# Mutations in a nanobody against endoribonuclease L-PSP

Target, endoribonuclease L-PSP from Agaricomycetes: MASVQKINSDENPKHTHILSHATKVPGLIFLSGQTPVGQDGKVVAGGIKEHTAQCITNLGNVLKAAGSSWENVVKVNVYLKNMDDFGSMNEVYEKLLPAPKPARTCIQAAKLPNDVDVEIEAIAAY

Starting nanobody (VHH), the first baseline: QVQLQESGGGLVQPGGSLRLSCAASGTEVKYIPLGWYRQAPGKERELVASIQLDGRTKYAESVEGRFTISRDNVKNTLYLQMNSLKPEDTAMYYCRDEIRGSWGQGTQVTVSS

Structure prediction before any mutation:
Amino acid sequence: MASVQKINSDENPKHTHILSHATKVPGLIFLSGQTPVGQDGKVVAGGIKEHTAQCITNLGNVLKAAGSSWENVVKVNVYLKNMDDFGSMNEVYEKLLPAPKPARTCIQAAKLPNDVDVEIEAIAAY
Amino acid sequence: QVQLQESGGGLVQPGGSLRLSCAASGTEVKYIPLGWYRQAPGKERELVASIQLDGRTKYAESVEGRFTISRDNVKNTLYLQMNSLKPEDTAMYYCRDEIRGSWGQGTQVTVSS
Repeated sequence: MASVQKINSDENPKHTHILSHATKVPGLIFLSGQTPVGQDGKVVAGGIKEHTAQCITNLGNVLKAAGSSWENVVKVNVYLKNMDDFGSMNEVYEKLLPAPKPARTCIQAAKLPNDVDVEIEAIAAY
Repeated sequence: QVQLQESGGGLVQPGGSLRLSCAASGTEVKYIPLGWYRQAPGKERELVASIQLDGRTKYAESVEGRFTISRDNVKNTLYLQMNSLKPEDTAMYYCRDEIRGSWGQGTQVTVSS
């Protein structure tokens, strides 16, 4: 059977009764979607720009715990509450992530957990 | 292109104070988790202090109560206020962009009588 590791970062809130922050198999890491919560589990202050930065930071914490980094991310999915935030989200996304950028999909979701305005998930190599 | 430039190091007597600066360009400090690290001769680079997006901070035990990390979003600059300096604080100090893993060039702090 394939080797599967379940990975959680101490830097992020854990919900181990329903998910791991990532699962790691040979060659690939699948990261759970991150909402814009701080370590206390509360949505951080601000709007879509601050929330996008927080999601990217939360994924970065999990990547590190899994032995990878943003440079090794191969796919990102961005889920927005409102597609009108696309420009503001992209502004922060572009500035934070290393070039070259990974493959990406962005969609407007009907509703996100805790009615947040953004959630981001990723797949990485290692 | 992200660039980090440290400054403010120097020679100081035990018990003295210094304020280190890390000016950022190509990114905005308000959107990135940032940290100060140090490397003494013959030792590995170690975390000294970090600041999260929401302003929460962490400190190495050896500096807690003496060092304060902060940032100025208007000047786009990260700071490390170092008080009650000791000879064991002597090191090259670096700032780091924790998303990209980028480092500055470092600034030397030397504490000796």

Residues are numbered sequentially along each chain as shown, so the nanobody numbers do not follow an antibody scheme.

The site on the target is mostly helical. Lys49, Glu50, Ala53, Gln54, Ile56, Thr57, Gly60, Asn61 and Lys64 line one stretch, and Trp70, Val92, Glu94, Lys95 and Leu96 add to it. Loop residues Gln39, Asp40, Leu97 and Pro98 complete the surface. It therefore mixes nonpolar ground with charged side chains, several of them lysines.

The starting nanobody meets this site with all three CDRs. In CDR1, Glu28 forms a salt bridge with target Lys95, Tyr31 covers a broad patch from Lys49 to Leu96, Ile32 touches Leu96, and Pro33 rests against Thr57. CDR2 contributes Leu53, Arg56 and Lys58, the last in a salt bridge with target Glu11. CDR3 contributes Ile99 and Arg100.

Every structure and every outcome described here is computed; nothing has been measured at the bench.

## Serine in place of Leu53, isoleucine in place of Arg100

In the baseline, Leu53 of CDR2 lies against target Ala53 and Thr57. Arg100 of CDR3 hydrogen-bonds to the backbone of Lys95 and Leu97 and contacts Leu97 and Pro98, though its positive charge sits near target Lys101. With both mutations, predicted binding is reduced, and the baseline stands. The model does not place the variant reliably, so its new contacts cannot be read. Losing arginine's hydrogen bonds may contribute, but the pair leaves each share unknown.

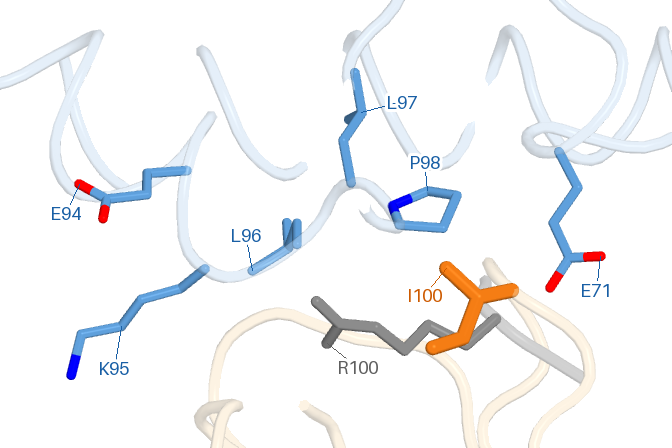
Isoleucine in place of Arg100, near target Lys95, Leu96, Leu97 and Pro98; the old side chain is gray, the new one orange and the target's residues blue. Throughout, dashed lines are the polar contacts of just the one model drawn; the description keeps to bonds found in a majority of the models.

## Isoleucine in place of Arg100

Here the CDR3 mutation stands alone, with Leu53 kept. The arginine it replaces has the hydrogen bonds and loop contacts just described. Predicted binding is again reduced, so the baseline is unchanged. No dependable placement emerges for the variant. Isoleucine cannot replace arginine's hydrogen bonds to the target backbone, which probably outweighs any relief from removing a positive charge near Lys101.

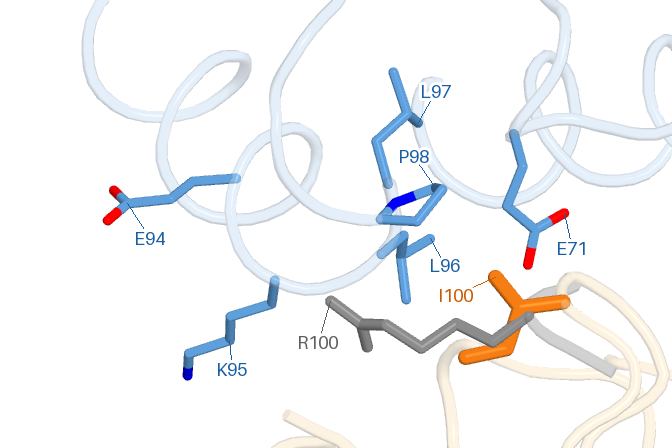
Isoleucine in place of Arg100, shown with target Glu71, Lys95, Leu97 and Pro98.

## Aspartate in place of Gly26, valine in place of Ile99

Gly26 of CDR1 only grazes target Lys95, while Ile99 of CDR3 contacts Ile56 and Trp70. This variant's predicted binding is strongly reduced, and the baseline carries on. Its pose is too uncertain to show what either new side chain does. Valine is smaller than isoleucine and may fill the nonpolar site less well, but the contribution of aspartate cannot be separated from it.

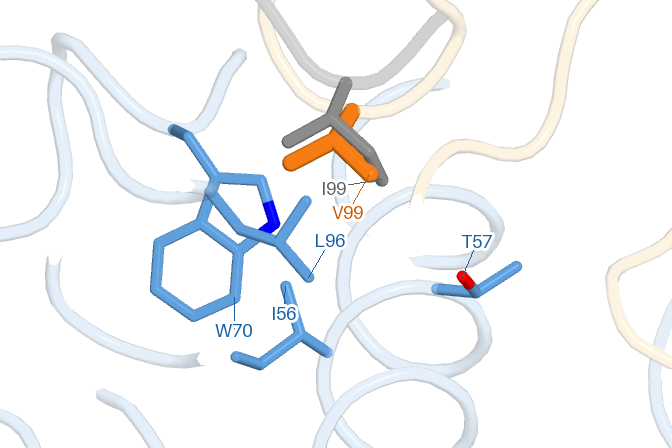
Valine in place of Ile99, near target Ile56, Thr57, Trp70 and Leu96.

## Serine in place of Gln52, methionine in place of Arg100

Gln52 of CDR2 makes only marginal contact with target Thr57; Arg100 is the hydrogen-bonding residue described above. Together, these mutations improve predicted binding, and the variant becomes the new baseline.

Met100 contacts Trp70, Leu97 and Pro98, while Ser52 has no steady contact with the target. Elsewhere, Gln1 gains a backbone-to-backbone hydrogen bond with Lys95 and a contact with Pro98, and Thr27 now touches Leu96. In exchange, Ile32 leaves Leu96, Lys58 loses its salt bridge with Glu11, and Ile99 moves off Ile56. Methionine's long, uncharged side chain plausibly suits the nonpolar surface, though the two mutations were not separated.

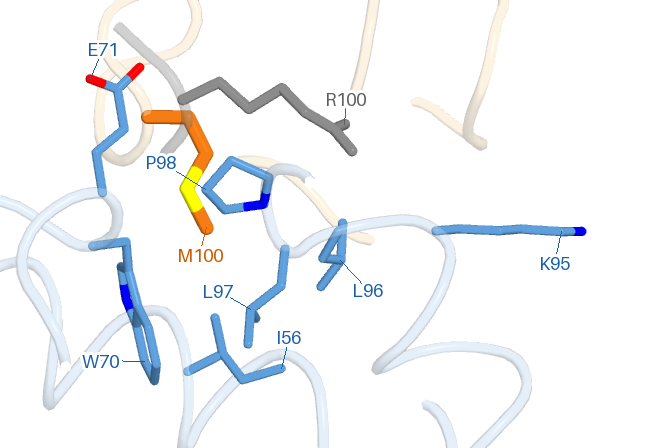
Methionine in place of Arg100, with target Trp70, Leu96, Leu97 and Pro98.

## Valine in place of Ile99

In the new baseline, Ile99 lies against target Thr57 and Gly60. Replacing it alone with valine leaves predicted binding reduced, and the baseline is retained. Val99 still reaches Thr57 but no longer Gly60, and the neighbouring Glu98 loses its backbone hydrogen bond to Lys64. The likely reason is size: valine is one carbon shorter than isoleucine and covers less of the helix.

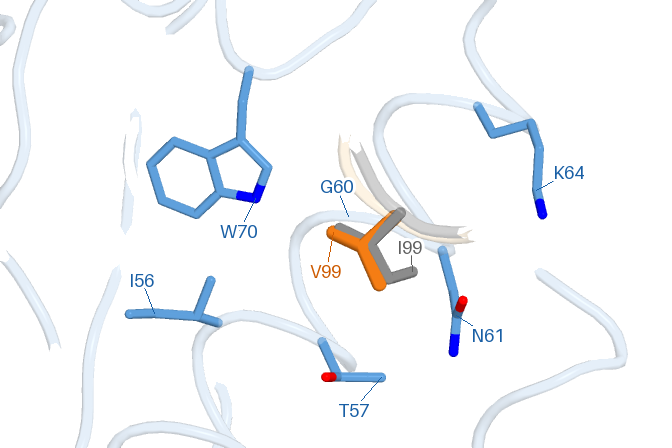
Valine in place of Ile99, near target Thr57, Gly60, Asn61 and Lys64.

## Isoleucine in place of Met100

Met100 contacts target Trp70, Leu97 and Pro98. The mutation swaps one nonpolar side chain for another, yet predicted binding is strongly reduced and methionine stays in the baseline. The variant has no trustworthy placement, so lost contacts cannot be listed. Isoleucine is shorter and branched close to the backbone, which may keep it from covering the same surface as the flexible methionine.

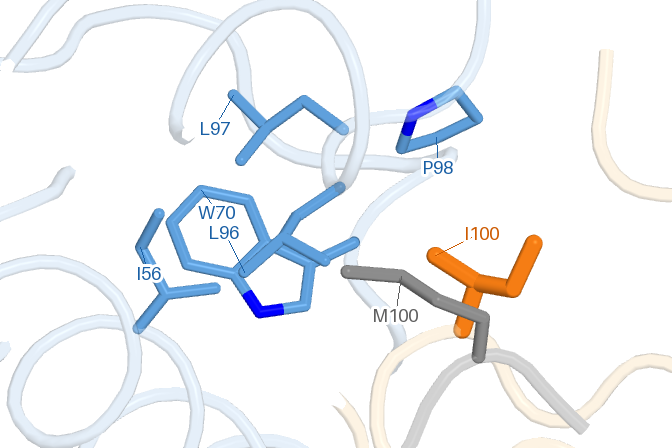
Isoleucine in place of Met100, near target Ile56, Trp70, Leu97 and Pro98.

## Serine in place of Leu53, phenylalanine in place of Met100

Leu53 now contacts target Ala53 and Gln54, and Met100 keeps its place against Trp70, Leu97 and Pro98. Changing both strongly reduces predicted binding, leaving the baseline as it was. The modelled pose is unreliable. Serine is small and polar and would offer little to Ala53, but a poor fit of the rigid phenylalanine ring is equally possible, and this variant cannot distinguish them.

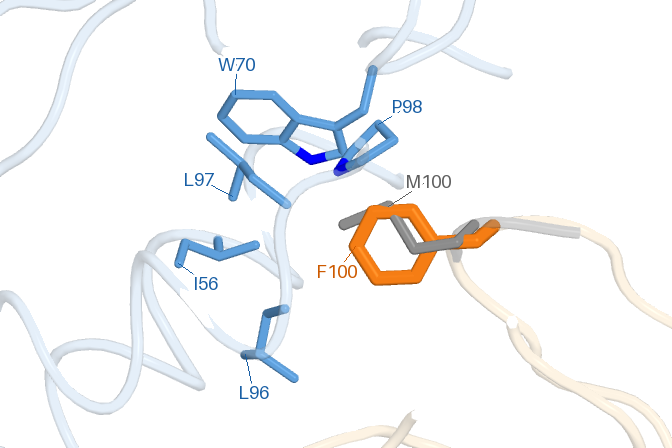
Phenylalanine in place of Met100, near target Trp70, Leu96, Leu97 and Pro98.

## Serine in place of Pro33

Pro33, at the end of the CDR1 contact surface, lies against target Thr57. With serine there instead, predicted binding falls sharply, and the baseline keeps its proline. The model gives no firm position for the new residue. Serine is smaller and more polar, so it probably offers Thr57 less nonpolar contact; whether that alone accounts for so large a drop is unclear.

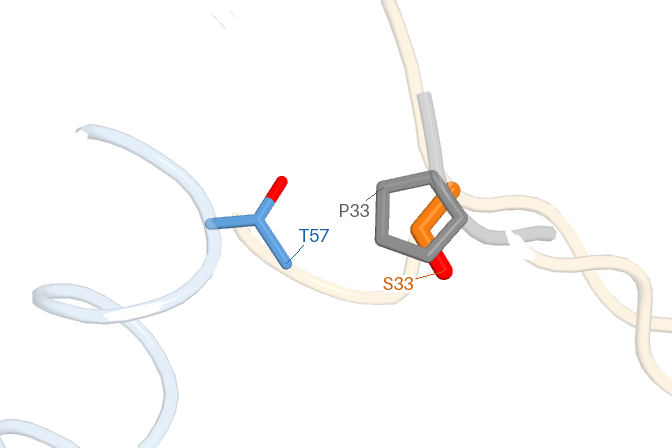
Serine in place of Pro33, near target Thr57.

## Tryptophan in place of Tyr31, lysine in place of Arg56

Tyr31 spans target Lys49, Glu50, Ala53, Val92 and Leu96, the widest set of contacts in CDR1. Arg56 of CDR2 only brushes Gln39 and Asp40. The double variant has strongly reduced predicted binding, and the baseline does not change. No reliable pose supports a contact-level explanation. Tryptophan's greater bulk may be hard to accommodate, although the lysine mutation could also play a part.

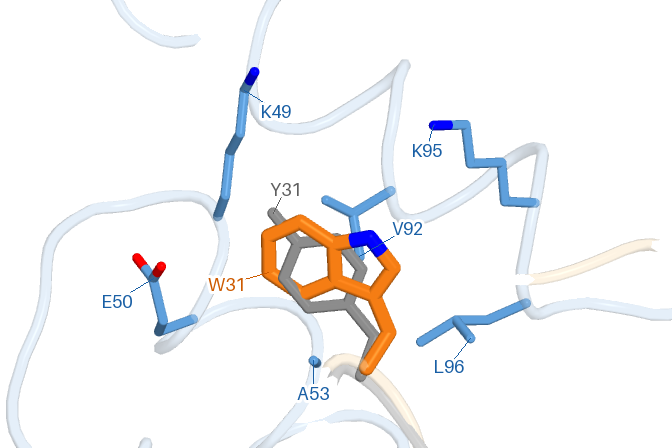
Tryptophan in place of Tyr31, near target Lys49, Glu50, Ala53, Val92 and Leu96.

## Serine in place of Leu53, serine in place of Asp54

Leu53 rests on target Ala53 and Gln54, while its neighbour Asp54 comes only marginally near Val44. Replacing both with serine strongly reduces predicted binding; the baseline remains in force. The variant's placement is not dependable. Leu53 had the more substantial contacts, so loss of its nonpolar side chain is the likelier cause, but the mutations came together and this remains an inference.

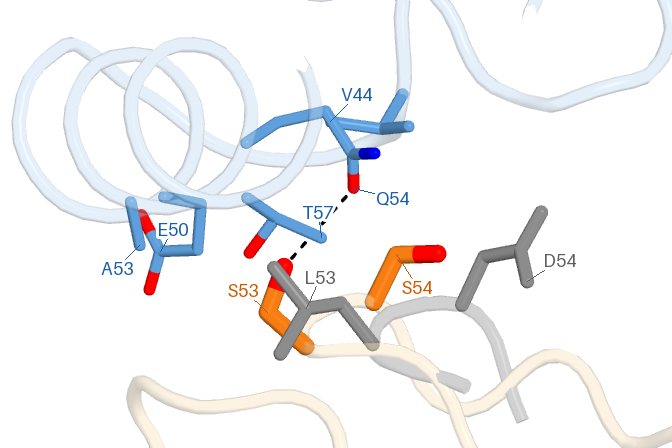
Serine in place of Leu53 and of Asp54, near target Val44, Ala53, Gln54 and Thr57.

## Histidine in place of Tyr31

This mutation changes only Tyr31, with its contacts to target Lys49, Glu50, Ala53, Val92 and Leu96. The modelled interface deteriorates markedly, and tyrosine stays in the baseline. The variant does not settle into a credible pose. Histidine is also aromatic, but it is smaller and more polar, so it probably covers this broad, partly nonpolar patch less well.

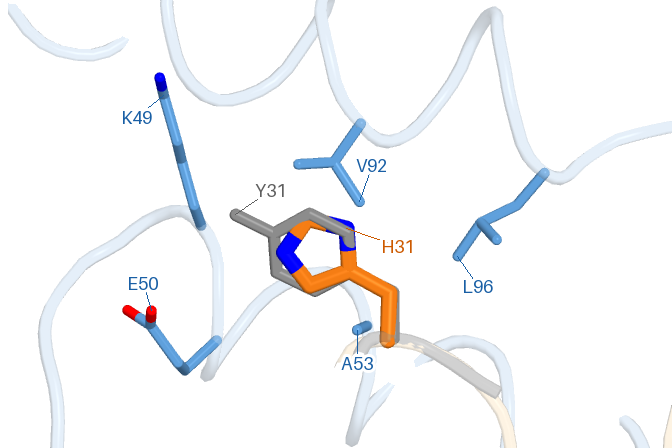
Histidine in place of Tyr31, laid onto the earlier design's pose, near target Lys49, Glu50, Ala53, Val92 and Leu96.

## Lysine in place of Gly26

Gly26 sits at the start of CDR1, at the margin of the interface, where it only grazes target Lys95. Lysine adds a long, positively charged side chain. Predicted binding is improved, and this variant becomes the baseline.

Lys26 still makes no more than marginal contact with Lys95, and Glu28 loses its salt bridge with that same residue. The contacts do not explain the gain; if anything, a positive charge near a target lysine would be expected to hurt.

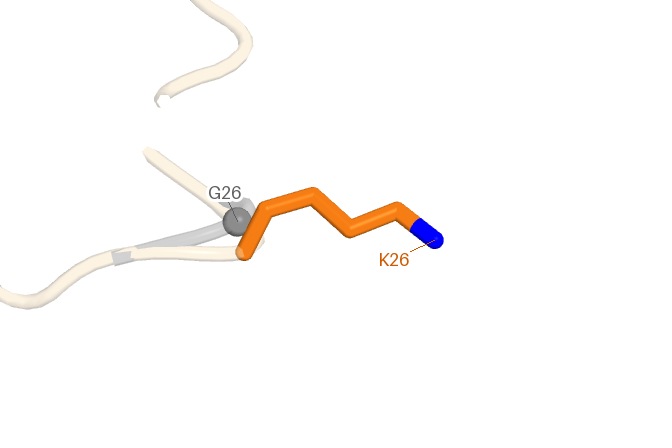
Lysine in place of Gly26; no target residue is close enough to be drawn.

## Asparagine in place of Ile99

In the current baseline, Ile99 contacts target Thr57 and Gly60. With asparagine in its place, predicted binding is reduced, and the baseline is kept. Asn99 comes near Ile56, Thr57, Gly60 and Trp70 but touches each only lightly. A polar amide is probably a poor partner for the nonpolar part of this surface, so it reaches more residues without gaining a firm hold on any.

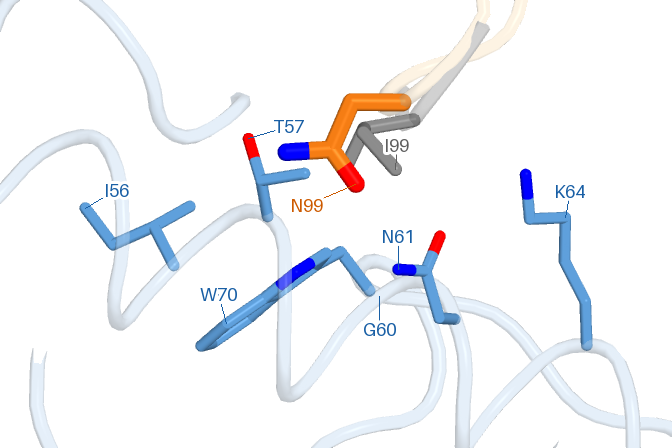
Asparagine in place of Ile99, near target Ile56, Thr57, Gly60 and Trp70.

## Phenylalanine in place of Tyr31, tyrosine in place of Met100

Tyr31 keeps its broad patch on the target, and Met100 now contacts Leu96 as well as Trp70, Leu97 and Pro98. The two mutations remove a hydroxyl at one position and introduce an aromatic ring at the other. Predicted binding is strongly reduced, and the baseline holds. Without a reliable pose, the contacts cannot show whether the lost hydroxyl, the bulkier residue 100, or both are responsible.

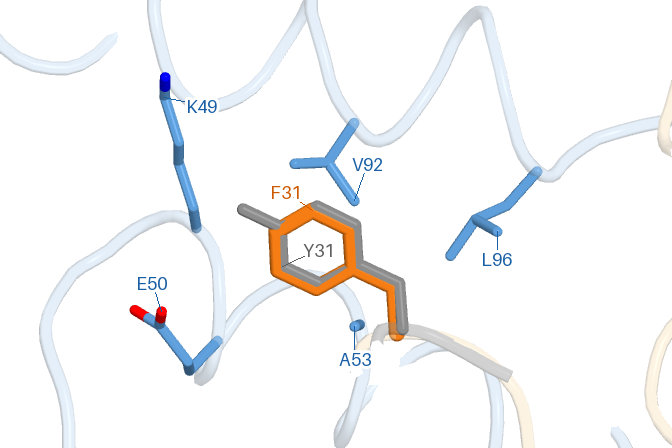
Phenylalanine in place of Tyr31, near target Lys49, Glu50, Ala53, Val92 and Leu96.

## Glycine in place of Leu53, tyrosine in place of Arg56

Leu53 contacts target Ala53 and Gln54; Arg56 stays at the edge near Gln39 and Asp40. This variant's modelled interface deteriorates severely, and the baseline is unaltered. Its pose is not credible enough to interpret. Glycine has no side chain to cover Ala53, which may be the main loss, but the effect of tyrosine at position 56 is not isolated.

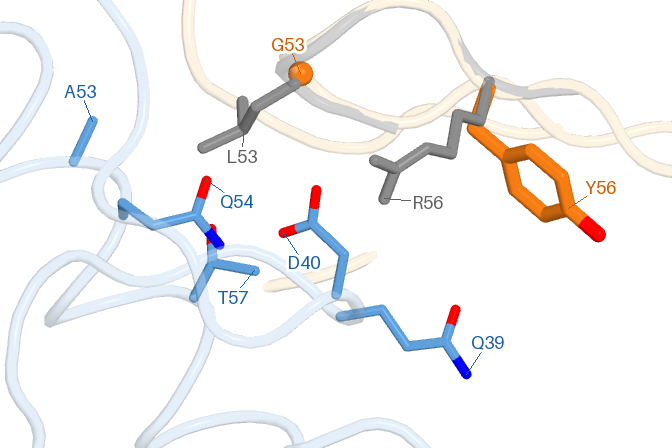
Glycine in place of Leu53 and tyrosine in place of Arg56, laid onto the earlier design's pose, near target Gln39, Asp40, Ala53 and Gln54.

## Histidine in place of Leu53

Here Leu53, with its contacts to target Ala53 and Gln54, is the only residue replaced. Predicted binding is strongly reduced, and leucine stays. His53 forms a hydrogen bond to Gln54 and still lies against it, but contact with Ala53 is gone. A polar ring probably gives up nonpolar contact that the new hydrogen bond does not repay.

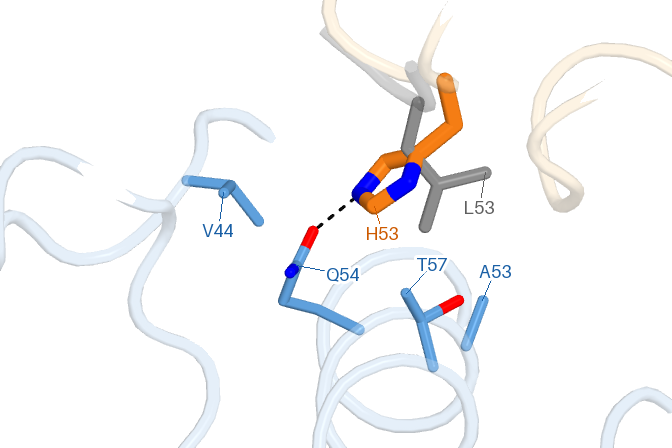
Histidine in place of Leu53, near target Val44, Ala53, Gln54 and Thr57.

## Tryptophan in place of Tyr31, alanine in place of Ile99

Tyr31 covers its usual five target residues, and Ile99 lies against Thr57 and Gly60. Changing both strongly reduces predicted binding, so neither mutation enters the baseline. Trp31 keeps all five contacts of the tyrosine. Ala99 retains only Thr57, Glu98 loses its backbone hydrogen bond to Lys64, and nanobody Arg96 now sits near that lysine, like charge facing like. The visible losses are around CDR3, consistent with alanine being too small, but a cost from tryptophan is not excluded.

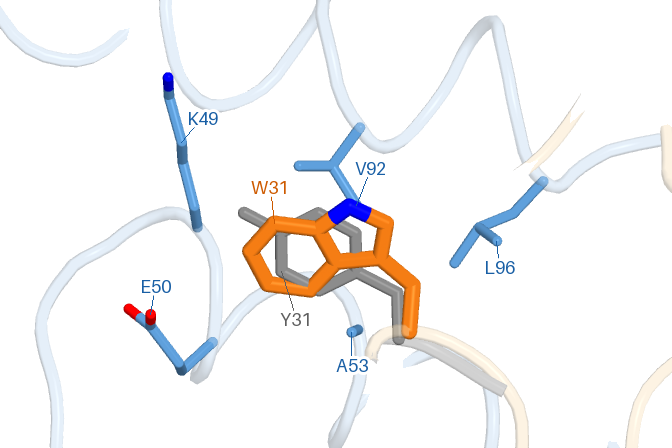
Tryptophan in place of Tyr31, near target Lys49, Glu50, Ala53, Val92 and Leu96.

## Phenylalanine in place of Leu53, leucine in place of Met100

Leu53 contacts target Ala53 and Gln54, and Met100 contacts Trp70, Leu96, Leu97 and Pro98. Both replacements are nonpolar, yet predicted binding is strongly reduced and the baseline persists. The model offers no secure placement. Nonpolar character alone evidently does not preserve the predicted interface; shape may matter, though which position suffers more is unknown.

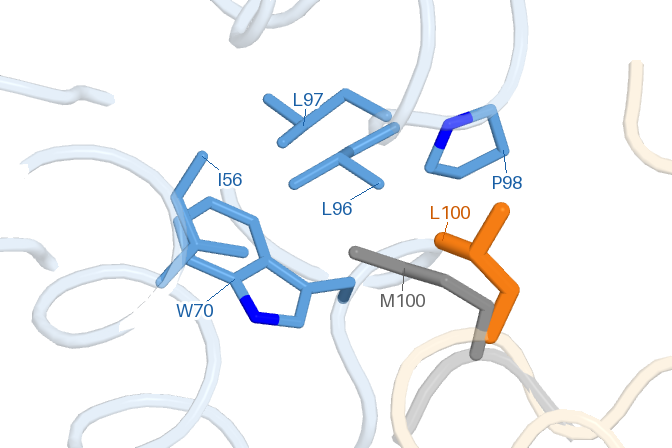
Leucine in place of Met100, laid onto the earlier design's pose, near target Trp70, Leu96, Leu97 and Pro98.

## Serine in place of Tyr31

Tyr31, still in contact with Lys49, Glu50, Ala53, Val92 and Leu96 of the target, is replaced alone by serine. Predicted binding is strongly reduced, and the baseline stays as it is. The variant has no dependable pose. Serine lacks the aromatic ring and is far too small to span the same patch, which is the likely reason.

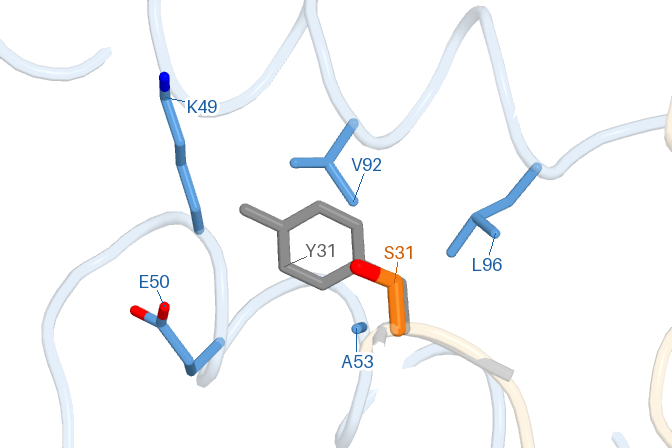
Serine in place of Tyr31, laid onto the earlier design's pose, near target Lys49, Glu50, Ala53, Val92 and Leu96.

## The best design and what this target wants

The overall best is the baseline that carries serine at position 52, methionine at 100 and lysine at 26. Its predicted binding is far better than the starting nanobody's, with moderate confidence in the modelled interface.

Best design: QVQLQESGGGLVQPGGSLRLSCAASKTEVKYIPLGWYRQAPGKERELVASISLDGRTKYAESVEGRFTISRDNVKNTLYLQMNSLKPEDTAMYYCRDEIMGSWGQGTQVTVSS

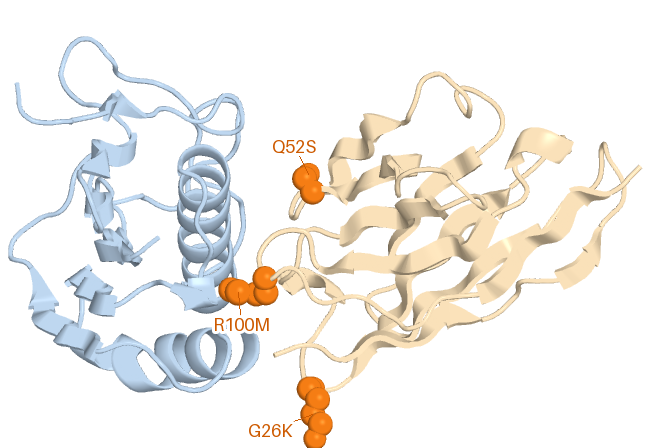
The whole final complex, with the target in pale blue, the nanobody in pale orange and the side chains that differ from the start as orange spheres.

The predictions favor a binder that covers the nonpolar parts of this site with closely fitted side chains. Position 31 wants tyrosine: histidine and serine alone each cost a great deal, and tryptophan and phenylalanine fared no better in combination with other mutations. Position 53 favors leucine against target Ala53 and Gln54. Histidine is the only replacement tested there alone, so the case against serine, glycine and phenylalanine is weaker. Proline at 33 is favored over serine.

In CDR3, position 99 wants a nonpolar side chain as large as isoleucine. Valine and asparagine each reduce predicted binding, and alanine appears only in a poor double variant. At position 100, methionine suits Trp70, Leu96, Leu97 and Pro98. Isoleucine does worse than either arginine or methionine, while leucine, phenylalanine and tyrosine were tried only alongside other mutations.

Backbone hydrogen bonds from Gln1 to Lys95 and from Glu98 to Lys64, and one from the Thr27 side chain to the backbone of Lys95, complete the modelled interface. Lysine at 26 is favored without a clear contact to explain it, and serine at 52 has not been separated from methionine at 100. The main things to avoid are small or polar replacements at the central contact positions, and the assumption that any nonpolar side chain will serve equally well.